Biochemist: The target is a DUF403 domain-containing protein from Sulfolobaceae.

Target sequence: MISKSTSYKIFWAGRYLERIENLSRTCLLLLDKGLPLQDFQKYLGINEDIVKYIQRNFEIMREDIRSFGNEKVMNAVASLEGAVYSSKESREYFASVLRFTLLLGEIIEDEISPKNIVNIPKKQEEIKTQSNS

Starting minibinder: MTLQERLEALSEEGDEVEDDDRAYDLMKQLVSVYKQMKDKGELDLKSPVVRAVKKGIKFLPLFTSEYDHVIN

Co-folded model of the target and the binder:
Amino acid sequence: MISKSTSYKIFWAGRYLERIENLSRTCLLLLDKGLPLQDFQKYLGINEDIVKYIQRNFEIMREDIRSFGNEKVMNAVASLEGAVYSSKESREYFASVLRFTLLLGEIIEDEISPKNIVNIPKKQEEIKTQSNS
Amino acid sequence: MTLQERLEALSEEGDEVEDDDRAYDLMKQLVSVYKQMKDKGELDLKSPVVRAVKKGIKFLPLFTSEYDHVIN
């Protein structure tokens, strides 16, 4: 049994994860078609820089995942963070973001599946945490 | 207002919400609208908003079986 807070954070994390996946996959497709960056924003319906938008959505998602993620999930979040903030060229950037986004999604599904849900820390209102507060 | 438009409006409010109770309520409304769209055969899987809500719903059954029938 999980709290209302943890429930919505799991749901929101899924929403942001899919949004990042969709953006990175679509940008790869648009790059392969040779479209200029300004057409990306119009095609995607976004009014800001695509990379900054991905970074902002990642930050929100990371905060939600912190409420329920175990060590393996959080390590995958850190790997995606490395891709999201990398200085790679556009195609390599979006390919890297897509790869680590897909990996994170699979790890979340594996680690928080019913057979692995024995002790999600947030469910007990915490916390037992590191300092035994 | 169409179900798709309602889904989009709720999703946009969800991007701005900071209150836990409201966020939980928005999640329930998004799931409810998604289920109505699925039952009526109106899900547009090309819509980024629909796909995002679908993923969020997919994650929820990892904690409860009540949402298993809403996936896909």
């Amino acid at each position: 049994m999980i709290s209302k807070s943890t429930s919505y954070k799991i749901f929101w994390a899924g929403r942001y994860l899919e949004r990042i996946e969709n953006l990175s996959r679509t940008c790869l497709l648009l790059l392969d078609k040779g479209l200029p960056l300004q057409d990306f924003q119009k095609y995607l319906g976004i009014n800001e820089d695509i990379v900054k938008y991905i970074q902002r959505n990642f930050e929100i998602m990371r905060e939600d995942i912190r409420s329920f993620g175990n060590e393996k999930v959080m390590n995958a979040v850190a790997s995606l963070e490395g891709a999201v903030y990398s200085s790679k060229e556009s195609r390599e950037y979006f390919a890297s973001v897509l790869r680590f986004t897909l990996l994170l999604g699979e790890i979340i599904e594996d680690e928080i599946s019913p057979k692995n849900i024995v002790n999600i820390p947030k469910k007990q209102e915490e916390i037992k945490t590191q300092s035994n507060s | 207002m169409t179900l798709q438009e309602r889904l989009e409006a709720l999703s946009e409010e969800g991007d701005e919400v900071e209150d836990d109770d409201r966020a939980y309520d928005l999640m329930k409304q998004l799931v409810s609208v998604y289920k109505q769209m699925k039952d009526k055969g109106e899900l547009d899987l090309k819509s980024p908003v629909v796909r995002a809500v679908k993923k969020g719903i997919k994650f929820l059954p990892l904690f409860t079986s009540e949402y298993d029938h809403v996936i896909n």

Structural biologist: All the structures and outcomes we discuss are predicted by a model, not measured in an experiment.

Biochemist: What do the binder mutations Met27→Phe, Arg51→Asn and Lys58→Arg do?

Structural biologist: Predicted binding hardly changes, so the starting design remains the current lead. Phe27 covers the same target residues as methionine: Ser7, Tyr8 and Phe11. Positions 51 and 58 lose their salt bridges to target Glu18 and Glu109, suggesting neither is essential.

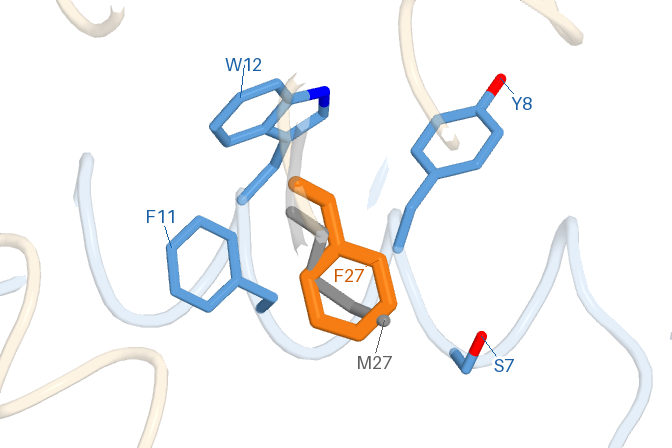
Met27→Phe, with the old side chain gray, the new one orange, and target Ser7, Tyr8, Phe11 and Trp12 blue. The close-ups each come from a single predicted structure, whose polar contacts are dashed; the text follows the consensus of the predictions, so the two can differ.

Biochemist: And Asp25→Glu?

Structural biologist: It performs about equally in silico and isn't kept. Neither acid at this helix 2 position makes steady contact with the target.

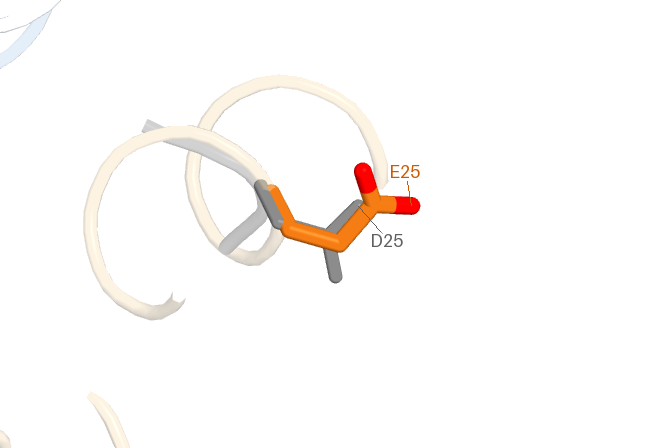
Asp25→Glu, with no target residue near enough to show.

Biochemist: What about Asp21→Glu?

Structural biologist: It is about as likely to bind, by the model, so the lead stands. Neither side chain holds a target contact, although binder Ile57 now meets target Phe11.

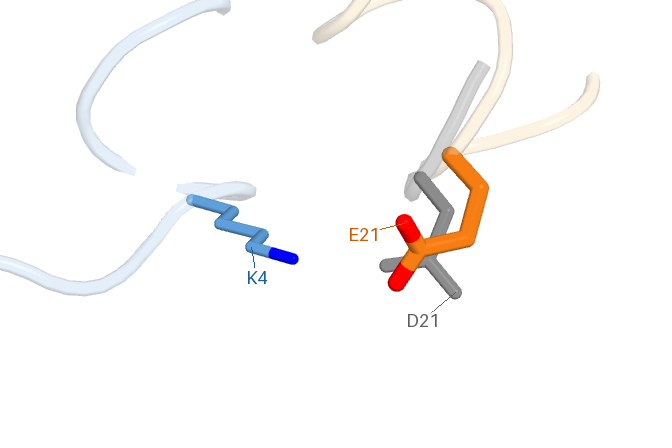
Asp21→Glu near target Lys4.

Biochemist: How do Asp15→Gly, Val31→Glu and Phe63→Leu fare?

Structural biologist: They make a far poorer predicted binder. Glycine loses Asp15's salt bridges to target Arg15 and Arg19 and its hydrogen bond to Tyr16. Glu31 gives up valine's contact with target Phe11, and Leu63 no longer reaches target Ile2. Any of these losses could contribute.

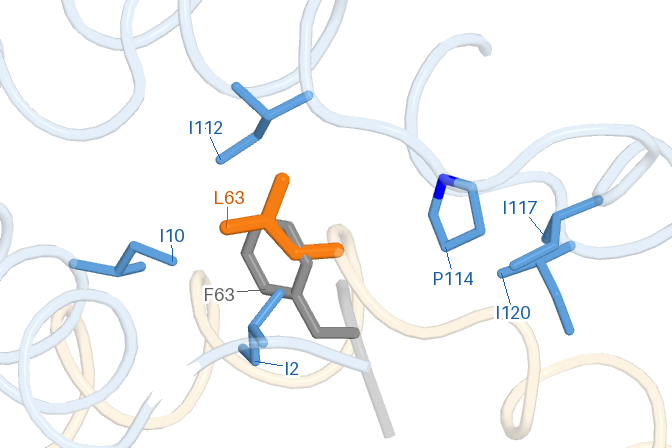
Phe63→Leu beside target Ile2, Ile10 and Ile112.

Biochemist: The next step combines Lys55→Glu, Lys58→Tyr and Phe63→Tyr. What happens?

Structural biologist: It underperforms in silico. Glu55 puts a negative charge beside target Glu18, a plausible source of repulsion. Tyr58 trades the salt bridge with target Glu109 for a hydrogen bond, and Tyr63 loses touch with target Ile112.

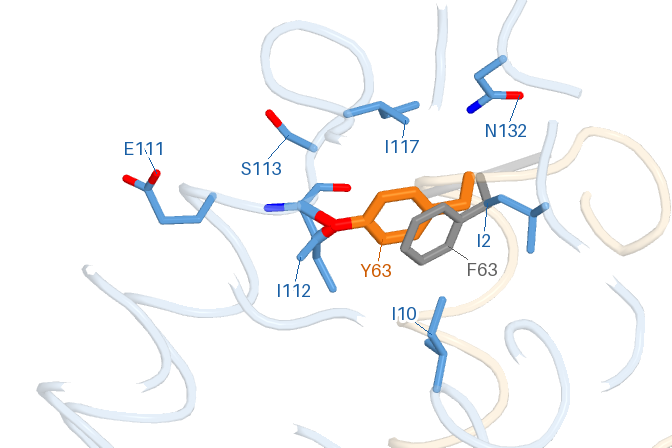
Phe63→Tyr with target Ile2, Ile10 and Ile112.

Biochemist: And Asp20→Val, Lys58→Met and Leu62→Phe?

Structural biologist: That is expected to be a weaker binder. Val20 still lies against target Tyr8 but cannot supply aspartate's hydrogen bond. Met58 only grazes target Glu109, and Phe62 loses leucine's packing against target Ile112 and Ser113.

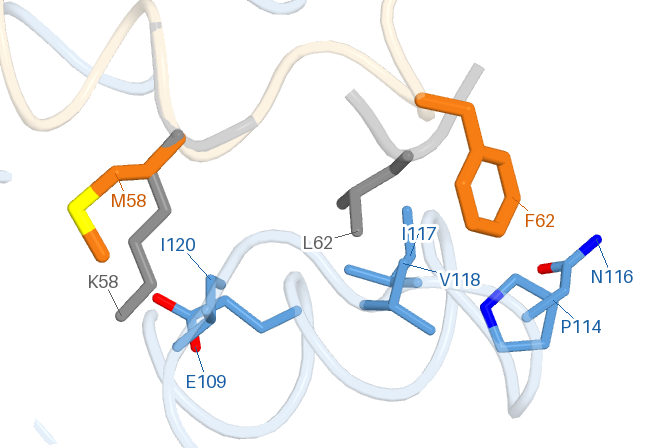
Leu62→Phe and Lys58→Met near target Glu109, Pro114 and Ile117, with the old binder overlaid on the new pose.

Biochemist: What does Ala52→Leu do?

Structural biologist: The design becomes far less likely to bind, by the model. This helix 3 alanine sits against target Arg15 and Glu18. Leucine also reaches Arg19, but binder Val31 loses target Phe11. The extra bulk probably keeps the helices from seating closely.

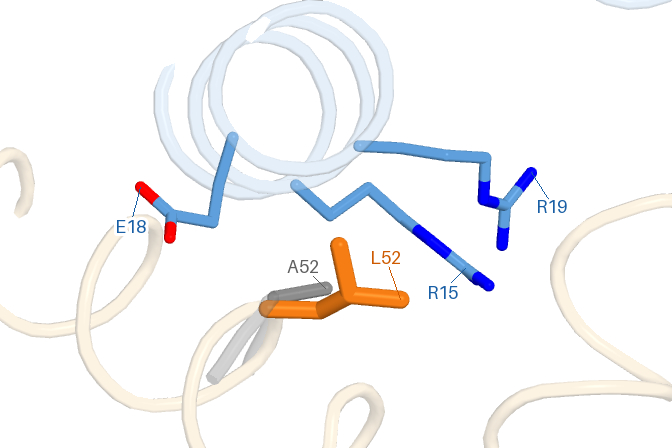
Ala52→Leu beside target Arg15, Glu18 and Arg19.

Biochemist: And Lys58→Ala?

Structural biologist: Expected binding is about the same, and lysine stays. Alanine removes both the packing and the salt bridge with target Glu109, so that pairing apparently adds little.

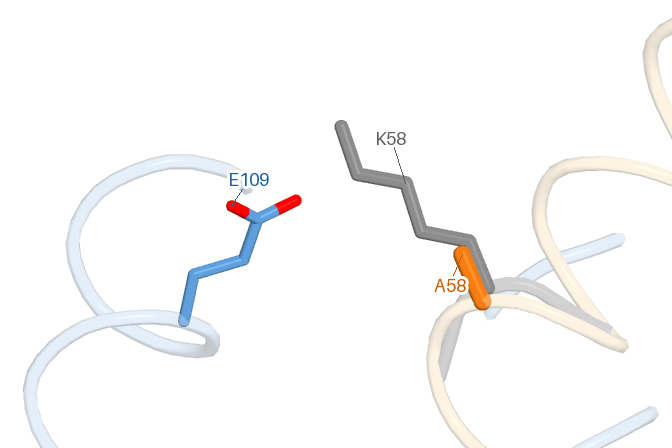
Lys58→Ala opposite target Glu109.

Biochemist: What comes of Val31→Ile, Leu62→Pro and Ile71→Leu?

Structural biologist: This is a better predicted binder, and it becomes the current lead. Ile31 keeps the contact with target Phe11 using a larger hydrophobic side chain. Pro62 leaves target Ile112 and Ser113 and just brushes Pro114. Nearby in the loop, Leu60 gains target Ser7 and Pro61 gains target Ile2, while Phe63 loses target Ile10 and Ile112. Position 71 has no steady target contact either way. No single mutation can take the credit.

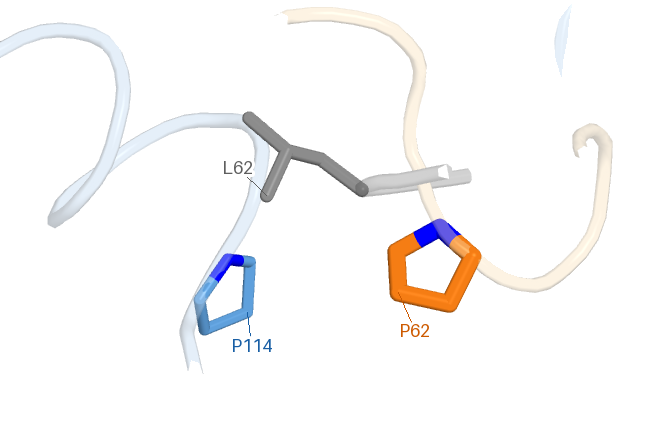
Leu62→Pro near target Pro114, with the old binder overlaid on the new pose.

Biochemist: On that lead, how do Leu26→Lys, Val53→Gln and Lys55→Arg do?

Structural biologist: They underperform badly in silico. Position 26 loses target Trp12, 53 loses target Phe11, and 55 loses target Gly14 and Glu18. The binder shifts, and its Asp15 salt bridges break. Polar side chains seem poorly suited to covering those aromatic rings.

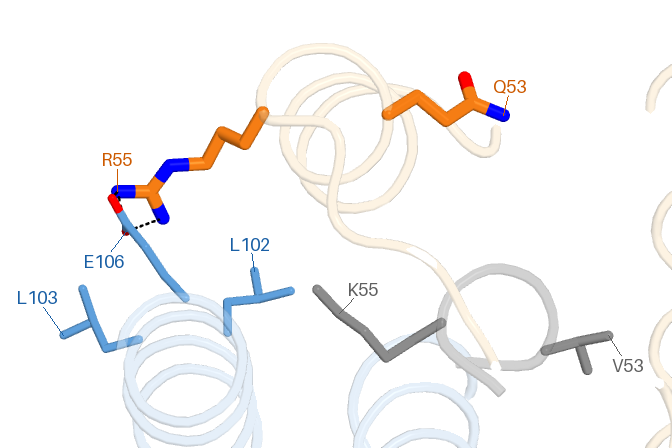
Lys55→Arg and Val53→Gln with target Leu102, Leu103 and Glu106, with the old binder overlaid on the new pose.

Biochemist: What about Ile31→Thr, Ala52→Gly and Lys58→Pro?

Structural biologist: A much weaker binder is expected. Thr31 still meets target Phe11 but is more polar, and Gly52 only skims target Arg15 and Glu18. Pro58 exchanges the salt bridge to target Glu109 for a backbone hydrogen bond to Ser113. Glycine and proline may also destabilize helix 3.

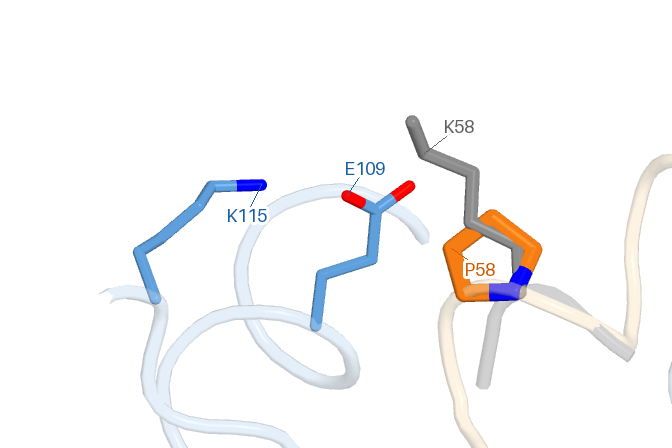
Lys58→Pro near target Glu109 and Lys115.

Biochemist: And the reversal, Pro62→Leu?

Structural biologist: It roughly ties with the current lead in silico, so proline stays. Leucine rests on target Glu109 instead of brushing Pro114, and binder Pro61 loses target Ile2. Proline alone therefore seems unlikely to explain the earlier gain.

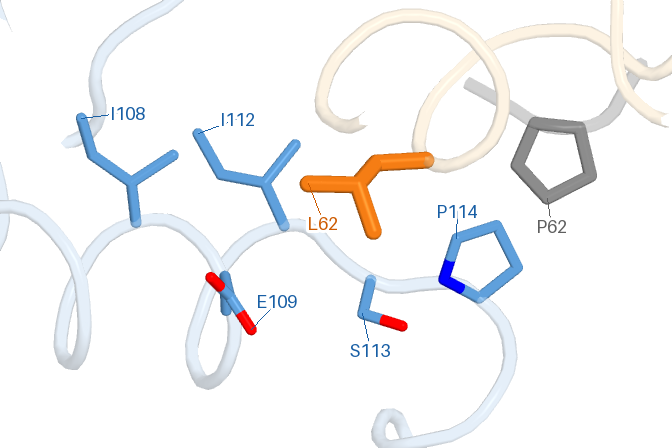
Pro62→Leu near target Glu109, Ile112 and Pro114, with the old binder overlaid on the new pose.

Biochemist: What does Phe63→Tyr do by itself?

Structural biologist: It gives a comparable predicted binder and isn't kept. Phenylalanine touches target Met1 and Ile2, whereas tyrosine touches Ile2, Ile10 and Ile112. That tolerance hints that the earlier setback involving Tyr63 comes from position 55 or 58, though the loop now differs.

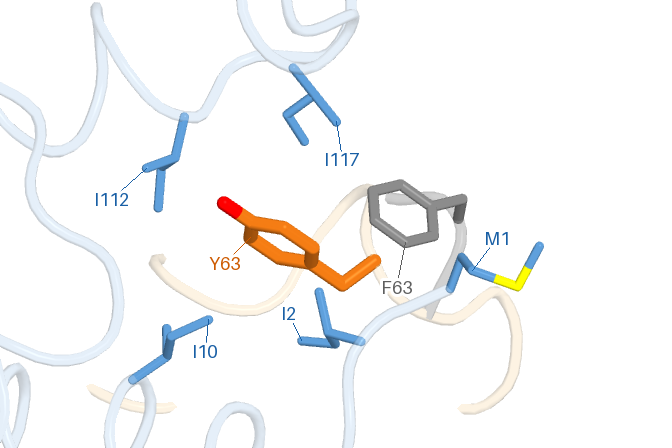
Phe63→Tyr among target Met1, Ile2, Ile10 and Ile112.

Biochemist: How about Met27→Pro, Arg51→Leu and Leu60→Tyr?

Structural biologist: By the model, binding is far less likely. Pro27 loses target Ser7 and may distort helix 2, whose Asp20 and Ala23 both leave target Tyr8. Leu51 cannot form a salt bridge with target Glu18, and Tyr60 loses target Ile10 and Phe11.

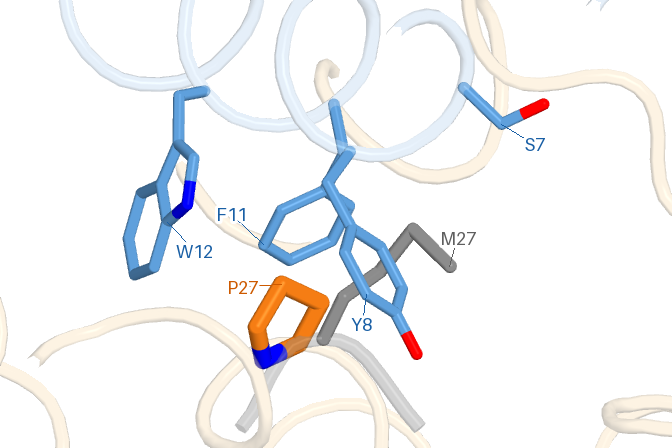
Met27→Pro beside target Ser7, Tyr8, Phe11 and Trp12.

Biochemist: And Pro48→Leu?

Structural biologist: The result is a poorer predicted binder. Proline scarcely reaches target Asn22, while leucine packs against both Asn22 and Arg19. The added contacts don't explain the decline.

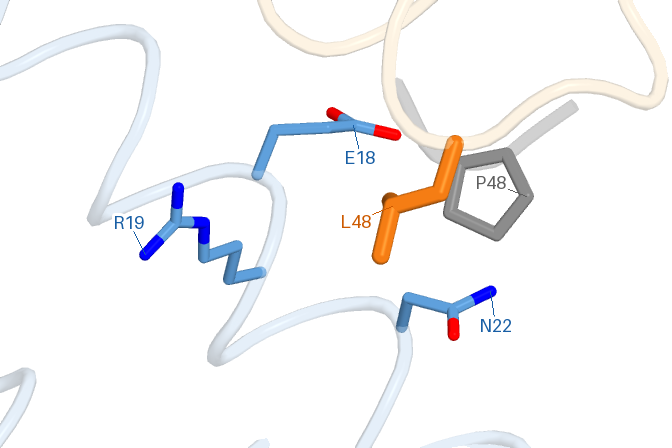
Pro48→Leu near target Glu18, Arg19 and Asn22.

Biochemist: What about the step with Leu30→Lys, Gly56→Ser and Asp68→Asn?

Structural biologist: It underperforms the current lead in silico. Lys30 keeps target Phe11 but loses Trp12 and brings a positive charge near target Arg15. That may outweigh Ser56's new hydrogen bonds to the target backbone at Phe11 and Arg15, or serine may crowd a tight spot. Position 68 makes no steady target contact.

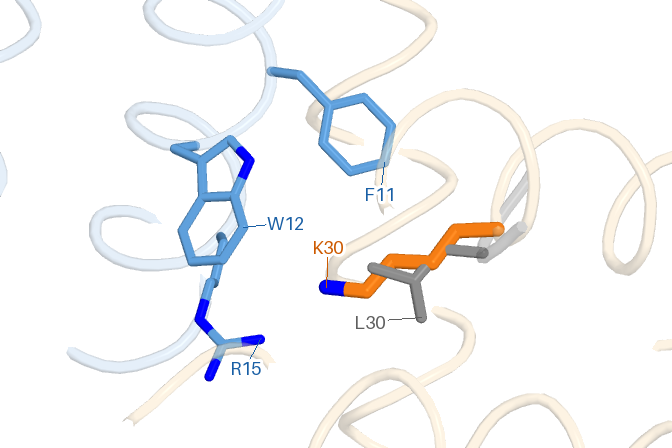
Leu30→Lys beside target Phe11, Trp12 and Arg15.

Biochemist: And Gly14→Ala in the binder?

Structural biologist: It outperforms in silico and becomes the current lead. In helix 1, glycine's backbone hydrogen bond to target Trp12 gives way to alanine packing on that residue. Binder Ala23 also gains the tryptophan, while Leu26 and Leu30 lose it. The methyl probably seats the ring better and may steady the helix.

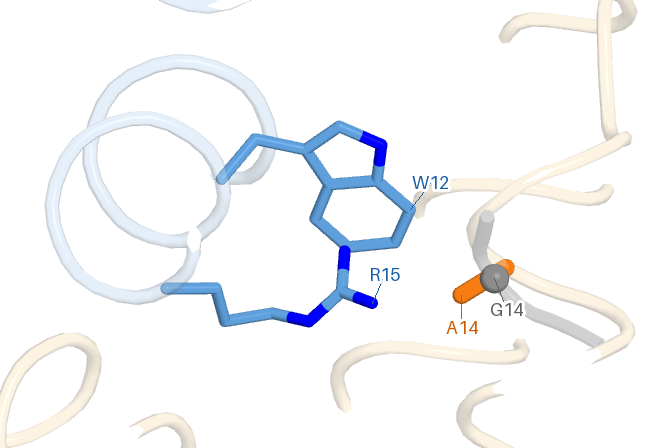
Binder Gly14→Ala beside target Trp12 and Arg15.

Biochemist: What follows from Met27→Ile, Val53→Asn and Ile57→Asn?

Structural biologist: That design is expected to be a far weaker binder. It has no reliable predicted placement, so its contacts can't be read. All three original residues touch target Phe11, Ile57 only lightly, so the mutations may disrupt that hydrophobic patch or the binder's fold.

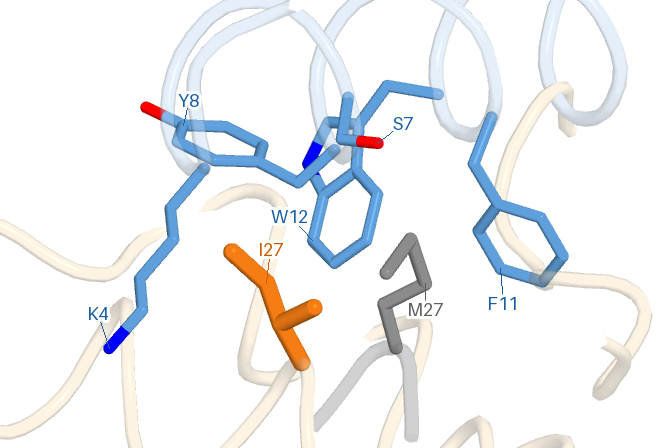
Met27→Ile near target Ser7, Tyr8 and Phe11, with the variant overlaid on the earlier design's pose.

Biochemist: And Arg51→Tyr?

Structural biologist: Predicted binding is about level, so arginine stays. Tyrosine still packs against target Glu18 but loses the salt bridge and a hydrogen bond to target Asn22. A new bridge from binder Lys55 to target Glu109 may compensate.

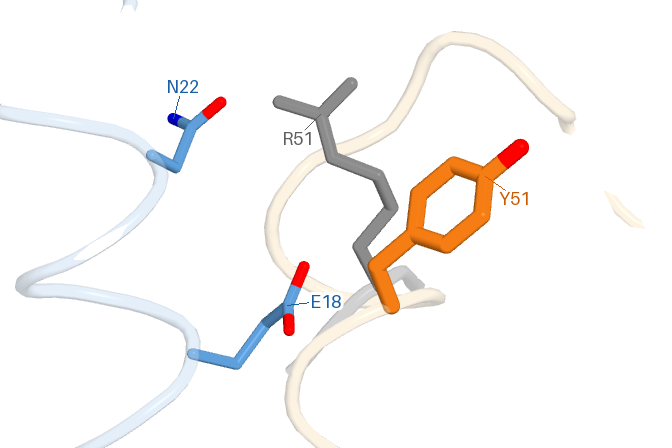
Arg51→Tyr beside target Glu18 and Asn22.

Biochemist: Which design comes out best overall?

Structural biologist: The one carrying Gly14→Ala, Val31→Ile, Leu62→Pro and Ile71→Leu. It is a better predicted binder than the start, with a confidently modelled interface.

Final sequence: MTLQERLEALSEEADEVEDDDRAYDLMKQLISVYKQMKDKGELDLKSPVVRAVKKGIKFLPPFTSEYDHVLN

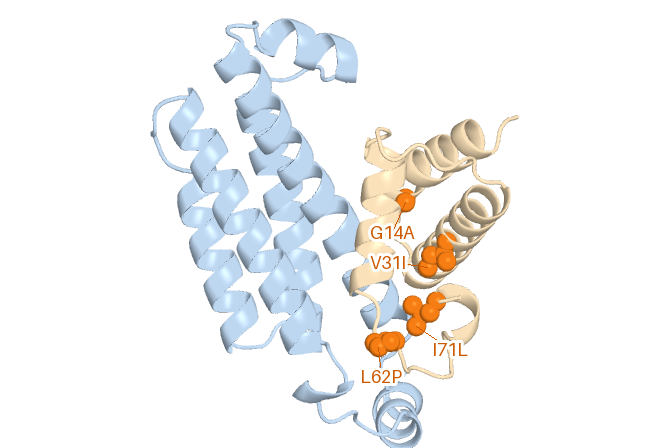
The final complex, with the target pale blue, the binder pale orange and the mutated side chains as orange spheres.

Biochemist: So what does this target want from a binder?

Structural biologist: The predictions favor hydrophobic cover for target Phe11, supplied by binder Met27, Leu30, Ile31, Val53 and Leu60, with Phe59 packing nearby. They favor alanine at binder position 14, against target Trp12, and at 52, where leucine appears too bulky. Binder Asp15, facing target Arg15 and Arg19, and binder Asp20, facing target Tyr8, look worth keeping, although both change only alongside other mutations.

The salt bridges from binder positions 51 and 58 seem dispensable, while 62 accepts leucine or proline and 63 accepts phenylalanine or tyrosine. Judging from combined mutations, the predictions disfavor polar or charged residues over the aromatic patch, like charges beside target Arg15 or Glu18, and new prolines within the contacting helices.